# Mutating a minibinder against a STAS-like domain protein

Target, a STAS-like domain-containing protein from Rhodanobacteraceae: MTSNFTINIAQDFSDVPSGRFPEDGPFNGQLFRERFLVPVLKRSEVVDVVLDNAEGYGSSFLEEAFAGLVRVNHFKKDFLKKHLHLMAKTVVARHYKSVIEGLIEKAKPDSSVTSQSRSE

Starting binder, 89 residues: SRREIANEIIERLREIFEERGLEDSPNFRRLEELVRKEFGEGTPPEKLAELFFETLMEVFGDDDSDDTIRLMGELMRAFNELVAELERQ

The two are predicted to dock like this:
């Protein structure tokens, strides 16, 4: 038994995670990020995220769940390299791991000011 | 033969599209063309898998519907299973 916290997305969350926000569906990226990833990472603990055995991952899910760690929660990329371990044994899972790593690398913190650039 | 394996892959991909009523899709034809081209050129299995995934992301990546995500997953699994069989031979 490892000392790291393990999250198996397919078993613990959804075998087809999709959507960005609750409006998009129940197994969305915001929910996964805030309920599964952030609590462990805020404790400065290591989380192992198993990517195998899911049917697949929606692009909006991946961006919100993982790039959102940088964009929304302001975790540093070097911190994530040390504490967020993406586990992938299958060829398919390794492709998604590469996508996630790219999303995190490109992510930038959002602005934390009272004015917003998004339109309503 | 390599050609026979390519045909087997294409037939399996066709079945997956037919299951969803998409057998006439330009997307299936694009995947068919990729498989025939790369197997004909002798592309190594690791590169084949990479190219197949990149093509799926190019074709389907903007569609976040559960049905499309499941289709991509089934296509990827079928492709990689048959390529793995090629490596064992």

The site had a loop side and a helical side. On the first, the binder's Asp66, Ile69, Arg70 and Arg77, all in helix 4, met target loops spanning Asp15 to Gly19 and Ala54 to Gly58, while its loop residues Gly61 and Asp64 hydrogen-bonded to the target's adjoining Ser59 and Ser60. On the second, the binder's Phe53, Met76 and Asn80 lay against a target helix bearing Val91, Val92, His95, Tyr96 and Val99.

All structures and outcomes here were predicted by computation, and none was tested experimentally. Each candidate was made by mutating the best binder so far, called the parent sequence.

## Candidate 1

Aspartate 64 went to serine and arginine 70 to lysine. Predicted affinity fell steeply from that of the parent sequence. Asp64 had hydrogen-bonded to the backbone of target Ser59 and Ser60, at the start of a helix, where exposed amides suit a carboxylate. Serine made a backbone hydrogen bond to target Ser18 instead. Lys70 still touched target Val16 but, despite its charge, lost the salt bridge to Asp15. Either loss could have been responsible.

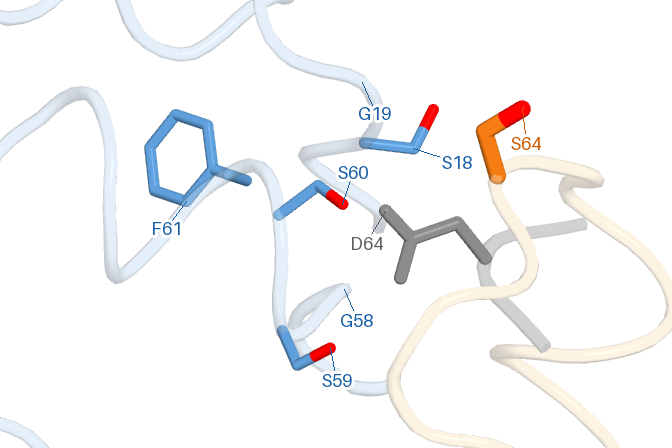
Aspartate 64 to serine near target Ser18, Ser59 and Ser60, with the old side chain gray, the new one orange and target residues blue. Here and below, any dashes link polar atoms that lie close in one sampled model; only those that persist from model to model count as bonds in the text.

## Candidate 2

Isoleucine 9 went to valine and methionine 76 to glutamate. Computationally, this binder compared favorably with the parent sequence. Position 9, in helix 1, had no lasting target contact either way. Met76 had rested on target Val92 and Tyr96; glutamate gave up Tyr96, kept Val92 and added a hydrogen bond to His95. That bond was the likelier source of the gain, though the mutations were not separated. Both were carried forward.

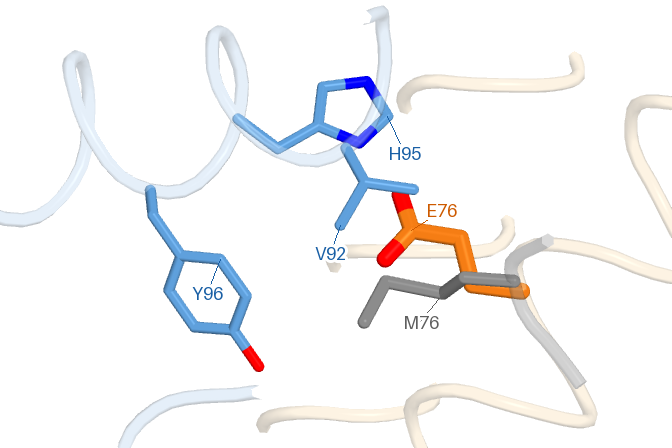
Methionine 76 to glutamate, with target Val92, His95 and Tyr96.

## Candidate 3

Changing isoleucine 69 to leucine and glutamate 76 to aspartate yielded a binder predicted to grip far less firmly than the parent sequence. Leucine touched the same target residues as isoleucine: Val16, Ser18, Gly56, Tyr57 and Gly58. Aspartate, a methylene shorter than glutamate, lost the bond to target His95. The binder also seemed to shift, gaining contacts on the helical side through Ala49 and Glu50 while shedding some on the loop side through Asp66, Arg70 and Arg77.

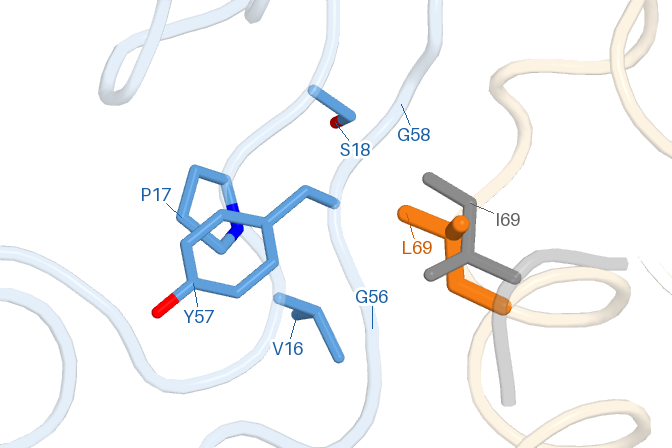
Isoleucine 69 to leucine, with target Val16, Ser18 and Gly56 to Gly58.

## Candidate 4

On mutating aspartate 66 to tyrosine, the modelled interaction suffered badly relative to the parent sequence. Asp66 had lain against target Val16 and hydrogen-bonded to Ser18. Tyrosine touched both but made no such bond, and the binder's Ile69 came away from target Tyr57. This spot appeared to favor a small hydrogen-bond acceptor over a bulky ring.

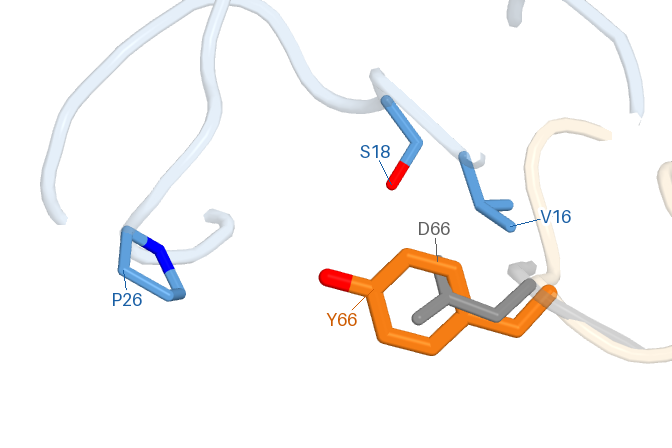
Aspartate 66 to tyrosine, with target Val16, Ser18 and Pro26.

## Candidate 5

With phenylalanine 53 changed to tryptophan and isoleucine 69 to threonine, predicted binding was much weaker than for the parent sequence. Tryptophan, in helix 3, kept phenylalanine's contacts with target His95, Tyr96 and Val99. The smaller, more polar Thr69 no longer reached target Ser18 or Gly58. Poorer packing there was a plausible cause, but a cost from the larger ring could not be excluded.

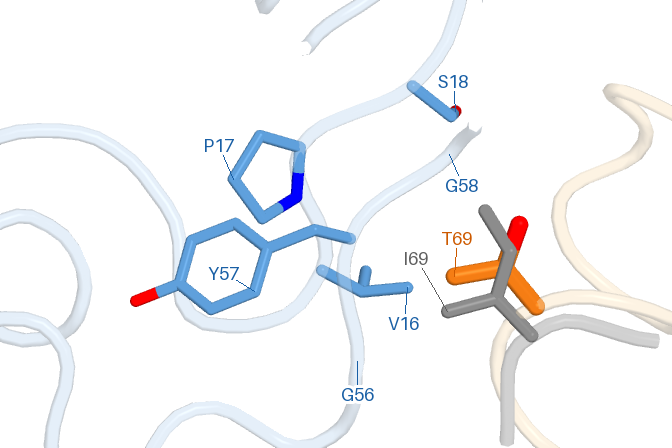
Isoleucine 69 to threonine, with target Val16, Ser18 and Gly56 to Gly58.

## Candidate 6

Aspartate 64 went to histidine and glutamate 76 to leucine. Computed affinity dropped far below that of the parent sequence. His64 left target Ser59 and Ser60 for hydrogen bonds with Ser18 and Gly19. Leu76 kept target Val92 but could not hydrogen-bond to His95. Polar anchors were thus gone on both sides of the site, and the binder's Asp66, Ile69 and Arg77 lost contacts too.

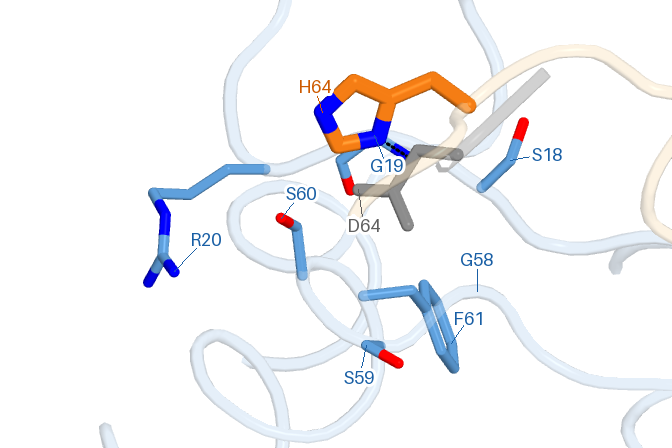
Aspartate 64 to histidine, with target Ser18, Gly19, Ser59 and Ser60.

## Candidate 7

Computationally, the binder carrying aspartate 66 to tryptophan and isoleucine 69 to leucine bound very unfavorably compared with the parent sequence. It could not be placed reliably on the target, so no new contacts could be read. Tryptophan removed the carboxylate that had bonded to target Ser18 and may have repeated tyrosine's problem, though leucine's share was unknown.

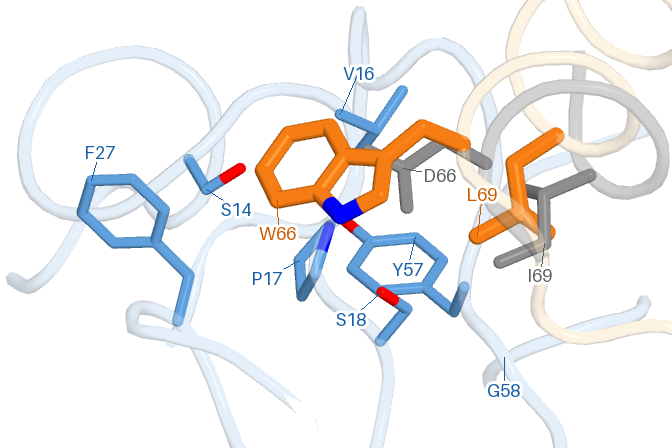
Isoleucine 69 to leucine and aspartate 66 to tryptophan, with target Val16, Ser18, Tyr57 and Gly58.

## Candidate 8

Phenylalanine 53 to glutamine yielded a binder expected to hold the target far less firmly than the parent sequence did. No dependable binding mode emerged. The ring had covered target His95, Tyr96 and Val99, a largely aromatic and aliphatic patch that a flexible polar amide presumably could not bury as well. As a lone mutation, this pointed directly to the importance of Phe53.

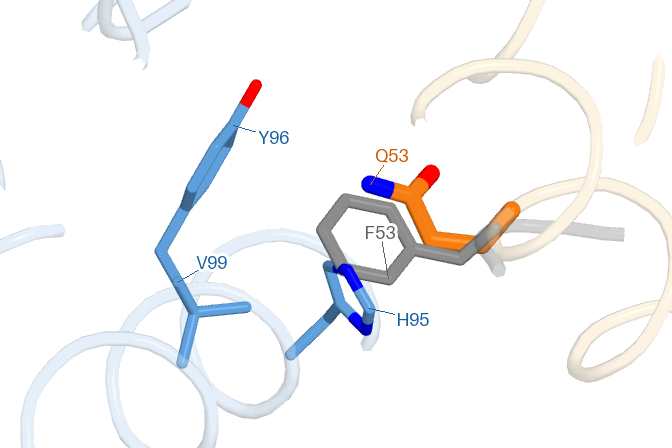
Phenylalanine 53 to glutamine, with target His95, Tyr96 and Val99.

## Candidate 9

With aspartate 64 mutated to glutamate and methionine 72 to valine, the predicted interaction suffered relative to the parent sequence. Glutamate kept the hydrogen bonds to target Ser60 but lost the one to Ser59 and the packing on Gly58, suggesting that length mattered as well as charge. Position 72, in helix 4, only grazed target Tyr96 before and after, although valine could have affected the helix itself.

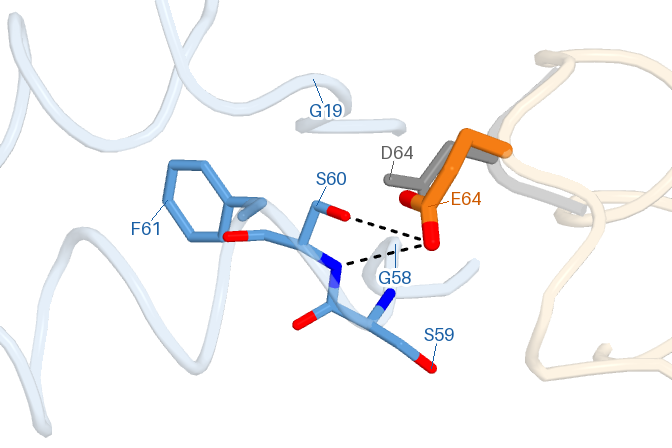
Aspartate 64 to glutamate, with target Gly58, Ser59 and Ser60.

## Candidate 10

With arginine 70 changed to glutamate, modelled binding was far weaker than for the parent sequence. The complex was too uncertain to interpret. Arginine had formed a salt bridge with target Asp15 and lain against Val16 and Glu55. Reversing its charge removed that bridge and probably added repulsion from both acidic residues.

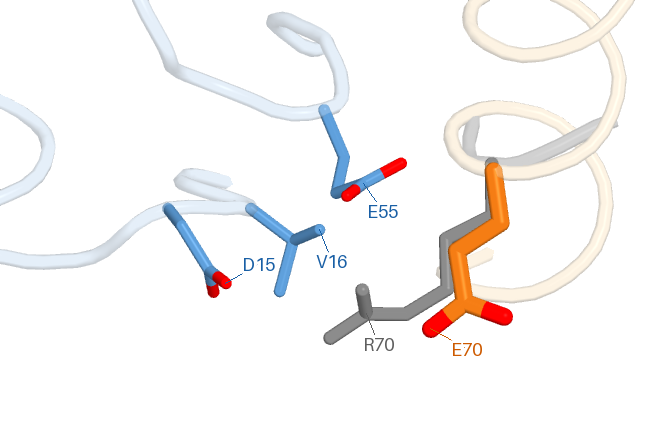
Arginine 70 to glutamate, with target Asp15, Val16 and Glu55.

## Candidate 11

Aspartate 64 went to serine and asparagine 80 to arginine. Predicted affinity declined sharply from the parent sequence. No trustworthy pose was found. The carboxylate that had engaged target Ser59 and Ser60 was again missing, while a long, charged side chain replaced the asparagine against target Val91. Their effects could not be told apart.

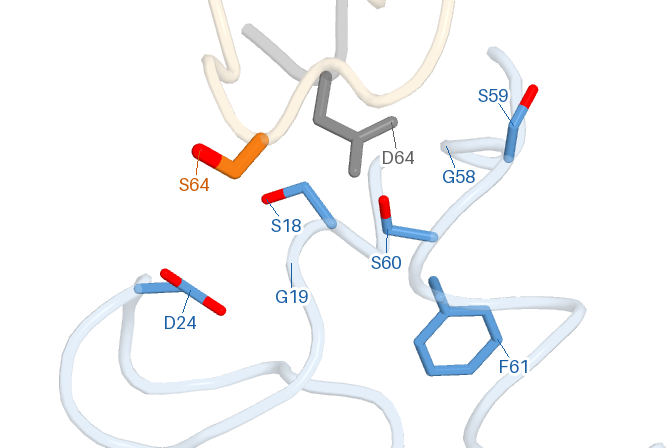
Aspartate 64 to serine, with target Ser18, Gly19, Ser59 and Ser60.

## Candidate 12

Computationally, the binder carrying glutamate 50 to aspartate bound better than the parent sequence. Glu50, in helix 3, had merely brushed target His95, whereas aspartate hydrogen-bonded to it. The shorter side chain apparently held its carboxylate in a better position, so that the histidine was engaged by both Asp50 and Glu76 of the binder. The mutation was carried forward.

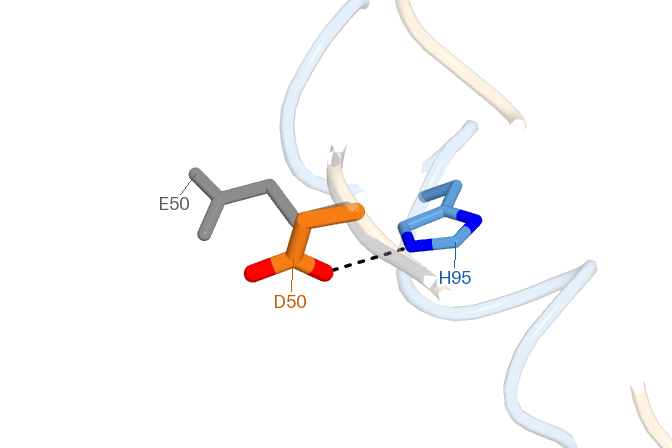
Glutamate 50 to aspartate, with target His95.

## Candidate 13

Mutating arginine 70 to tyrosine and glutamate 76 to glycine gave a much looser predicted grip than that of the parent sequence. Tyrosine still lay on target Val16 and Glu55 but could not form the Asp15 salt bridge. Glycine, which also tends to destabilize helices, made no lasting contact. The binder's Asp50 lost its bond to target His95, and its Asp66 came off target Val16.

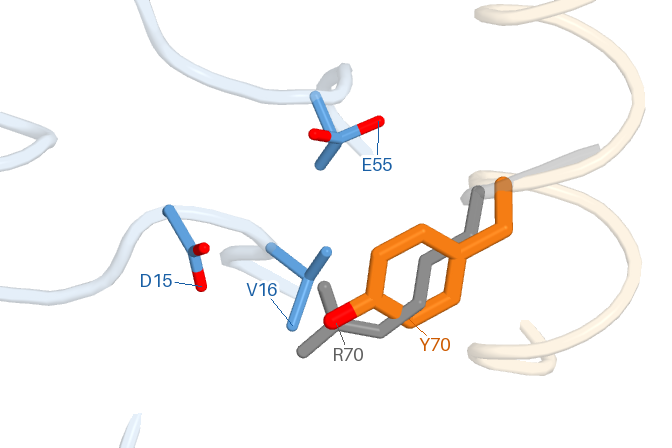
Arginine 70 to tyrosine, with target Asp15, Val16 and Glu55.

## Candidate 14

On changing glutamate 76 to valine, the computed interaction suffered heavily relative to the parent sequence. Valine kept the contact with target Val92, but the hydrogen bonds to His95 from both position 76 and Asp50 disappeared. A new bond from the binder's Asp64 to the backbone of target Gly19 did not compensate. This single mutation suggested that Glu76 both engaged the histidine and helped keep Asp50 in register.

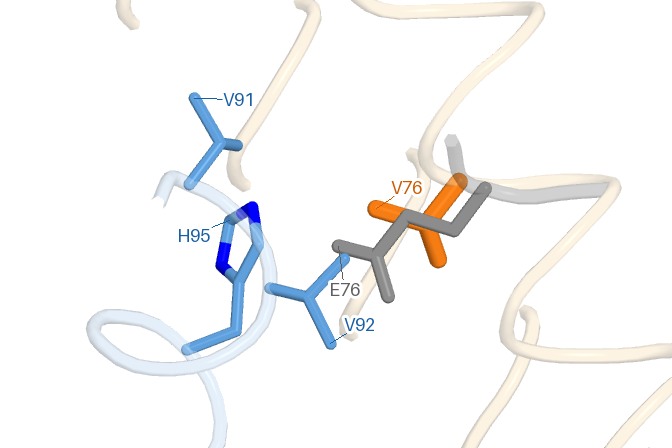
Glutamate 76 to valine, with target Val91, Val92 and His95.

## Candidate 15

With aspartate 64 changed to proline and isoleucine 69 to glutamate, binding was predicted to be much weaker than for the parent sequence. The binder found no convincing placement. Proline had no carboxylate for target Ser59 and Ser60, and glutamate put a charge where isoleucine had packed against the target's Val16 and Tyr57. Either might have sufficed.

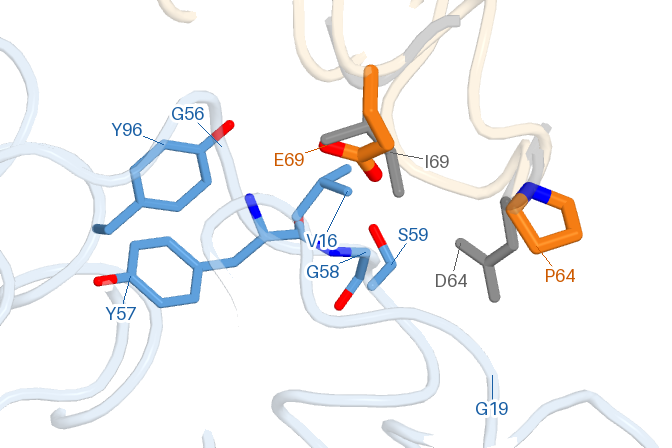
Isoleucine 69 to glutamate and aspartate 64 to proline, laid onto the parent's pose, with target Val16 and Gly56 to Ser59.

## Candidate 16

Aspartate 64 went to asparagine and glycine 73 to glutamate. Expected affinity was far below that of the parent sequence. The pose was again unresolved. Asparagine kept aspartate's shape without the charge that suits the start of a target helix. Gly73, in helix 4, had just skimmed target Glu55, so glutamate there may have brought crowding and repulsion.

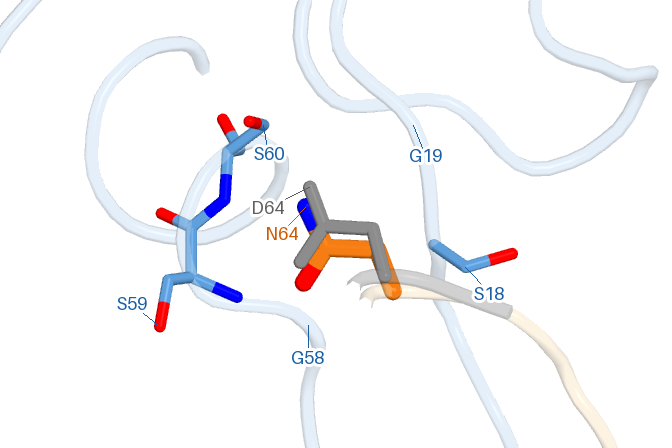
Aspartate 64 to asparagine, laid onto the parent's pose, with target Gly58, Ser59 and Ser60.

## Candidate 17

Computationally, the binder carrying asparagine 27 to aspartate and alanine 49 to serine bound more favorably than the parent sequence. Position 27, in helix 2, had no persistent target contact in either form. Position 49, in helix 3, stayed at the fringe of target Val91 and His95. The contacts did not explain the gain. Both mutations were carried forward.

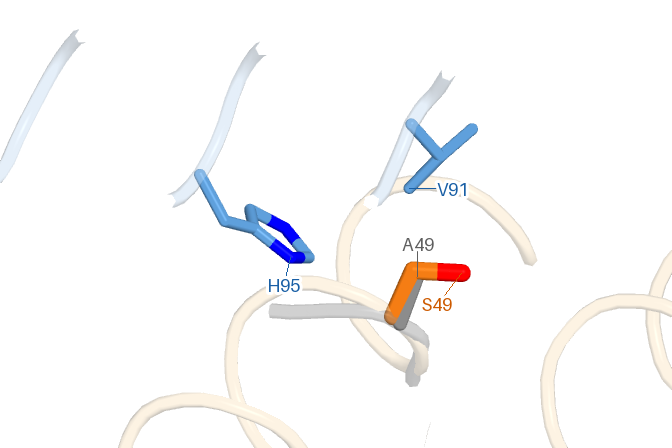
Alanine 49 to serine, with target Val91 and His95.

## Candidate 18

Arginine 70 to leucine with asparagine 80 to leucine yielded a binder predicted to grip less firmly than the parent sequence. Leu70 still touched target Glu55 but lost Val16 and the Asp15 salt bridge, the likeliest cost. Leu80 rested on target Val91, as asparagine had, and its own effect was not isolated.

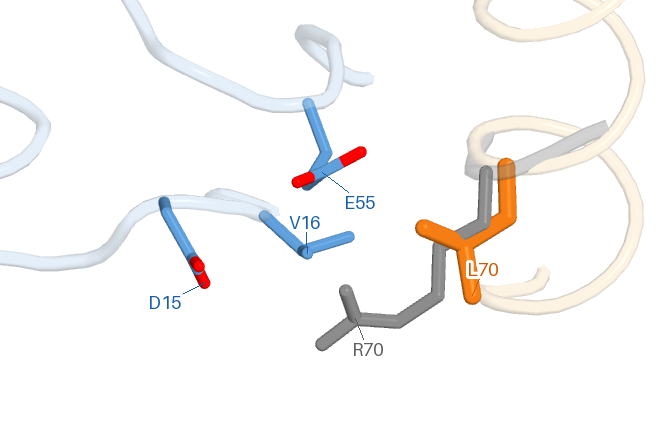
Arginine 70 to leucine, with target Asp15, Val16 and Glu55.

## The final design and what the target favored

The best design was candidate 17: SRREIANEVIERLREIFEERGLEDSPDFRRLEELVRKEFGEGTPPEKLSDLFFETLMEVFGDDDSDDTIRLMGELERAFNELVAELERQ

It carried isoleucine 9 to valine, asparagine 27 to aspartate, alanine 49 to serine, glutamate 50 to aspartate and methionine 76 to glutamate. It was predicted to bind far better than the starting binder, with a confidently modelled interface.

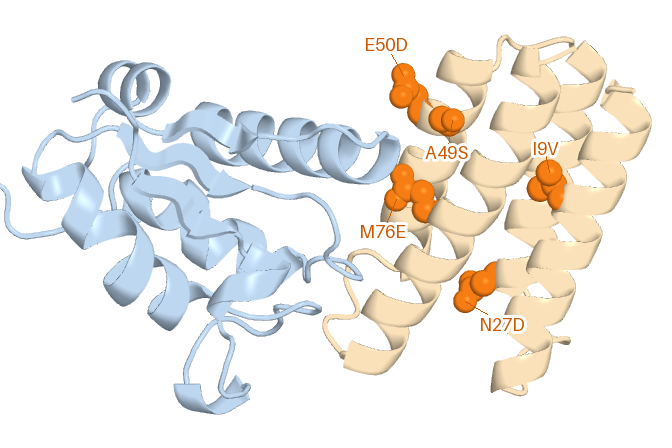
The final complex, with the target pale blue, the binder pale orange and side chains that differ from the start as orange spheres.

On the helical side, the predictions favored phenylalanine at binder position 53, covering target His95, Tyr96 and Val99, with carboxylates of the right reach for His95: a short aspartate at 50 and a longer glutamate at 76.

On the loop side, they favored aspartate at 66 for target Ser18 and arginine at 70 for target Asp15. Aspartate at 64, facing target Ser59 and Ser60, and isoleucine at 69, packed between the target loops, also looked preferred, though neither was mutated alone. The binder's Gly61 and Arg77 held target Ser59 and Glu55 but were never varied, and the preference at 80 remained open.

The predictions argued most directly against glutamine at 53, a bulky ring at 66, a negative charge at 70 and a small hydrophobe at 76. More broadly, they disfavored giving up a well-placed hydrogen bond or salt bridge for packing alone, and even conservative swaps needed checking for length and shape.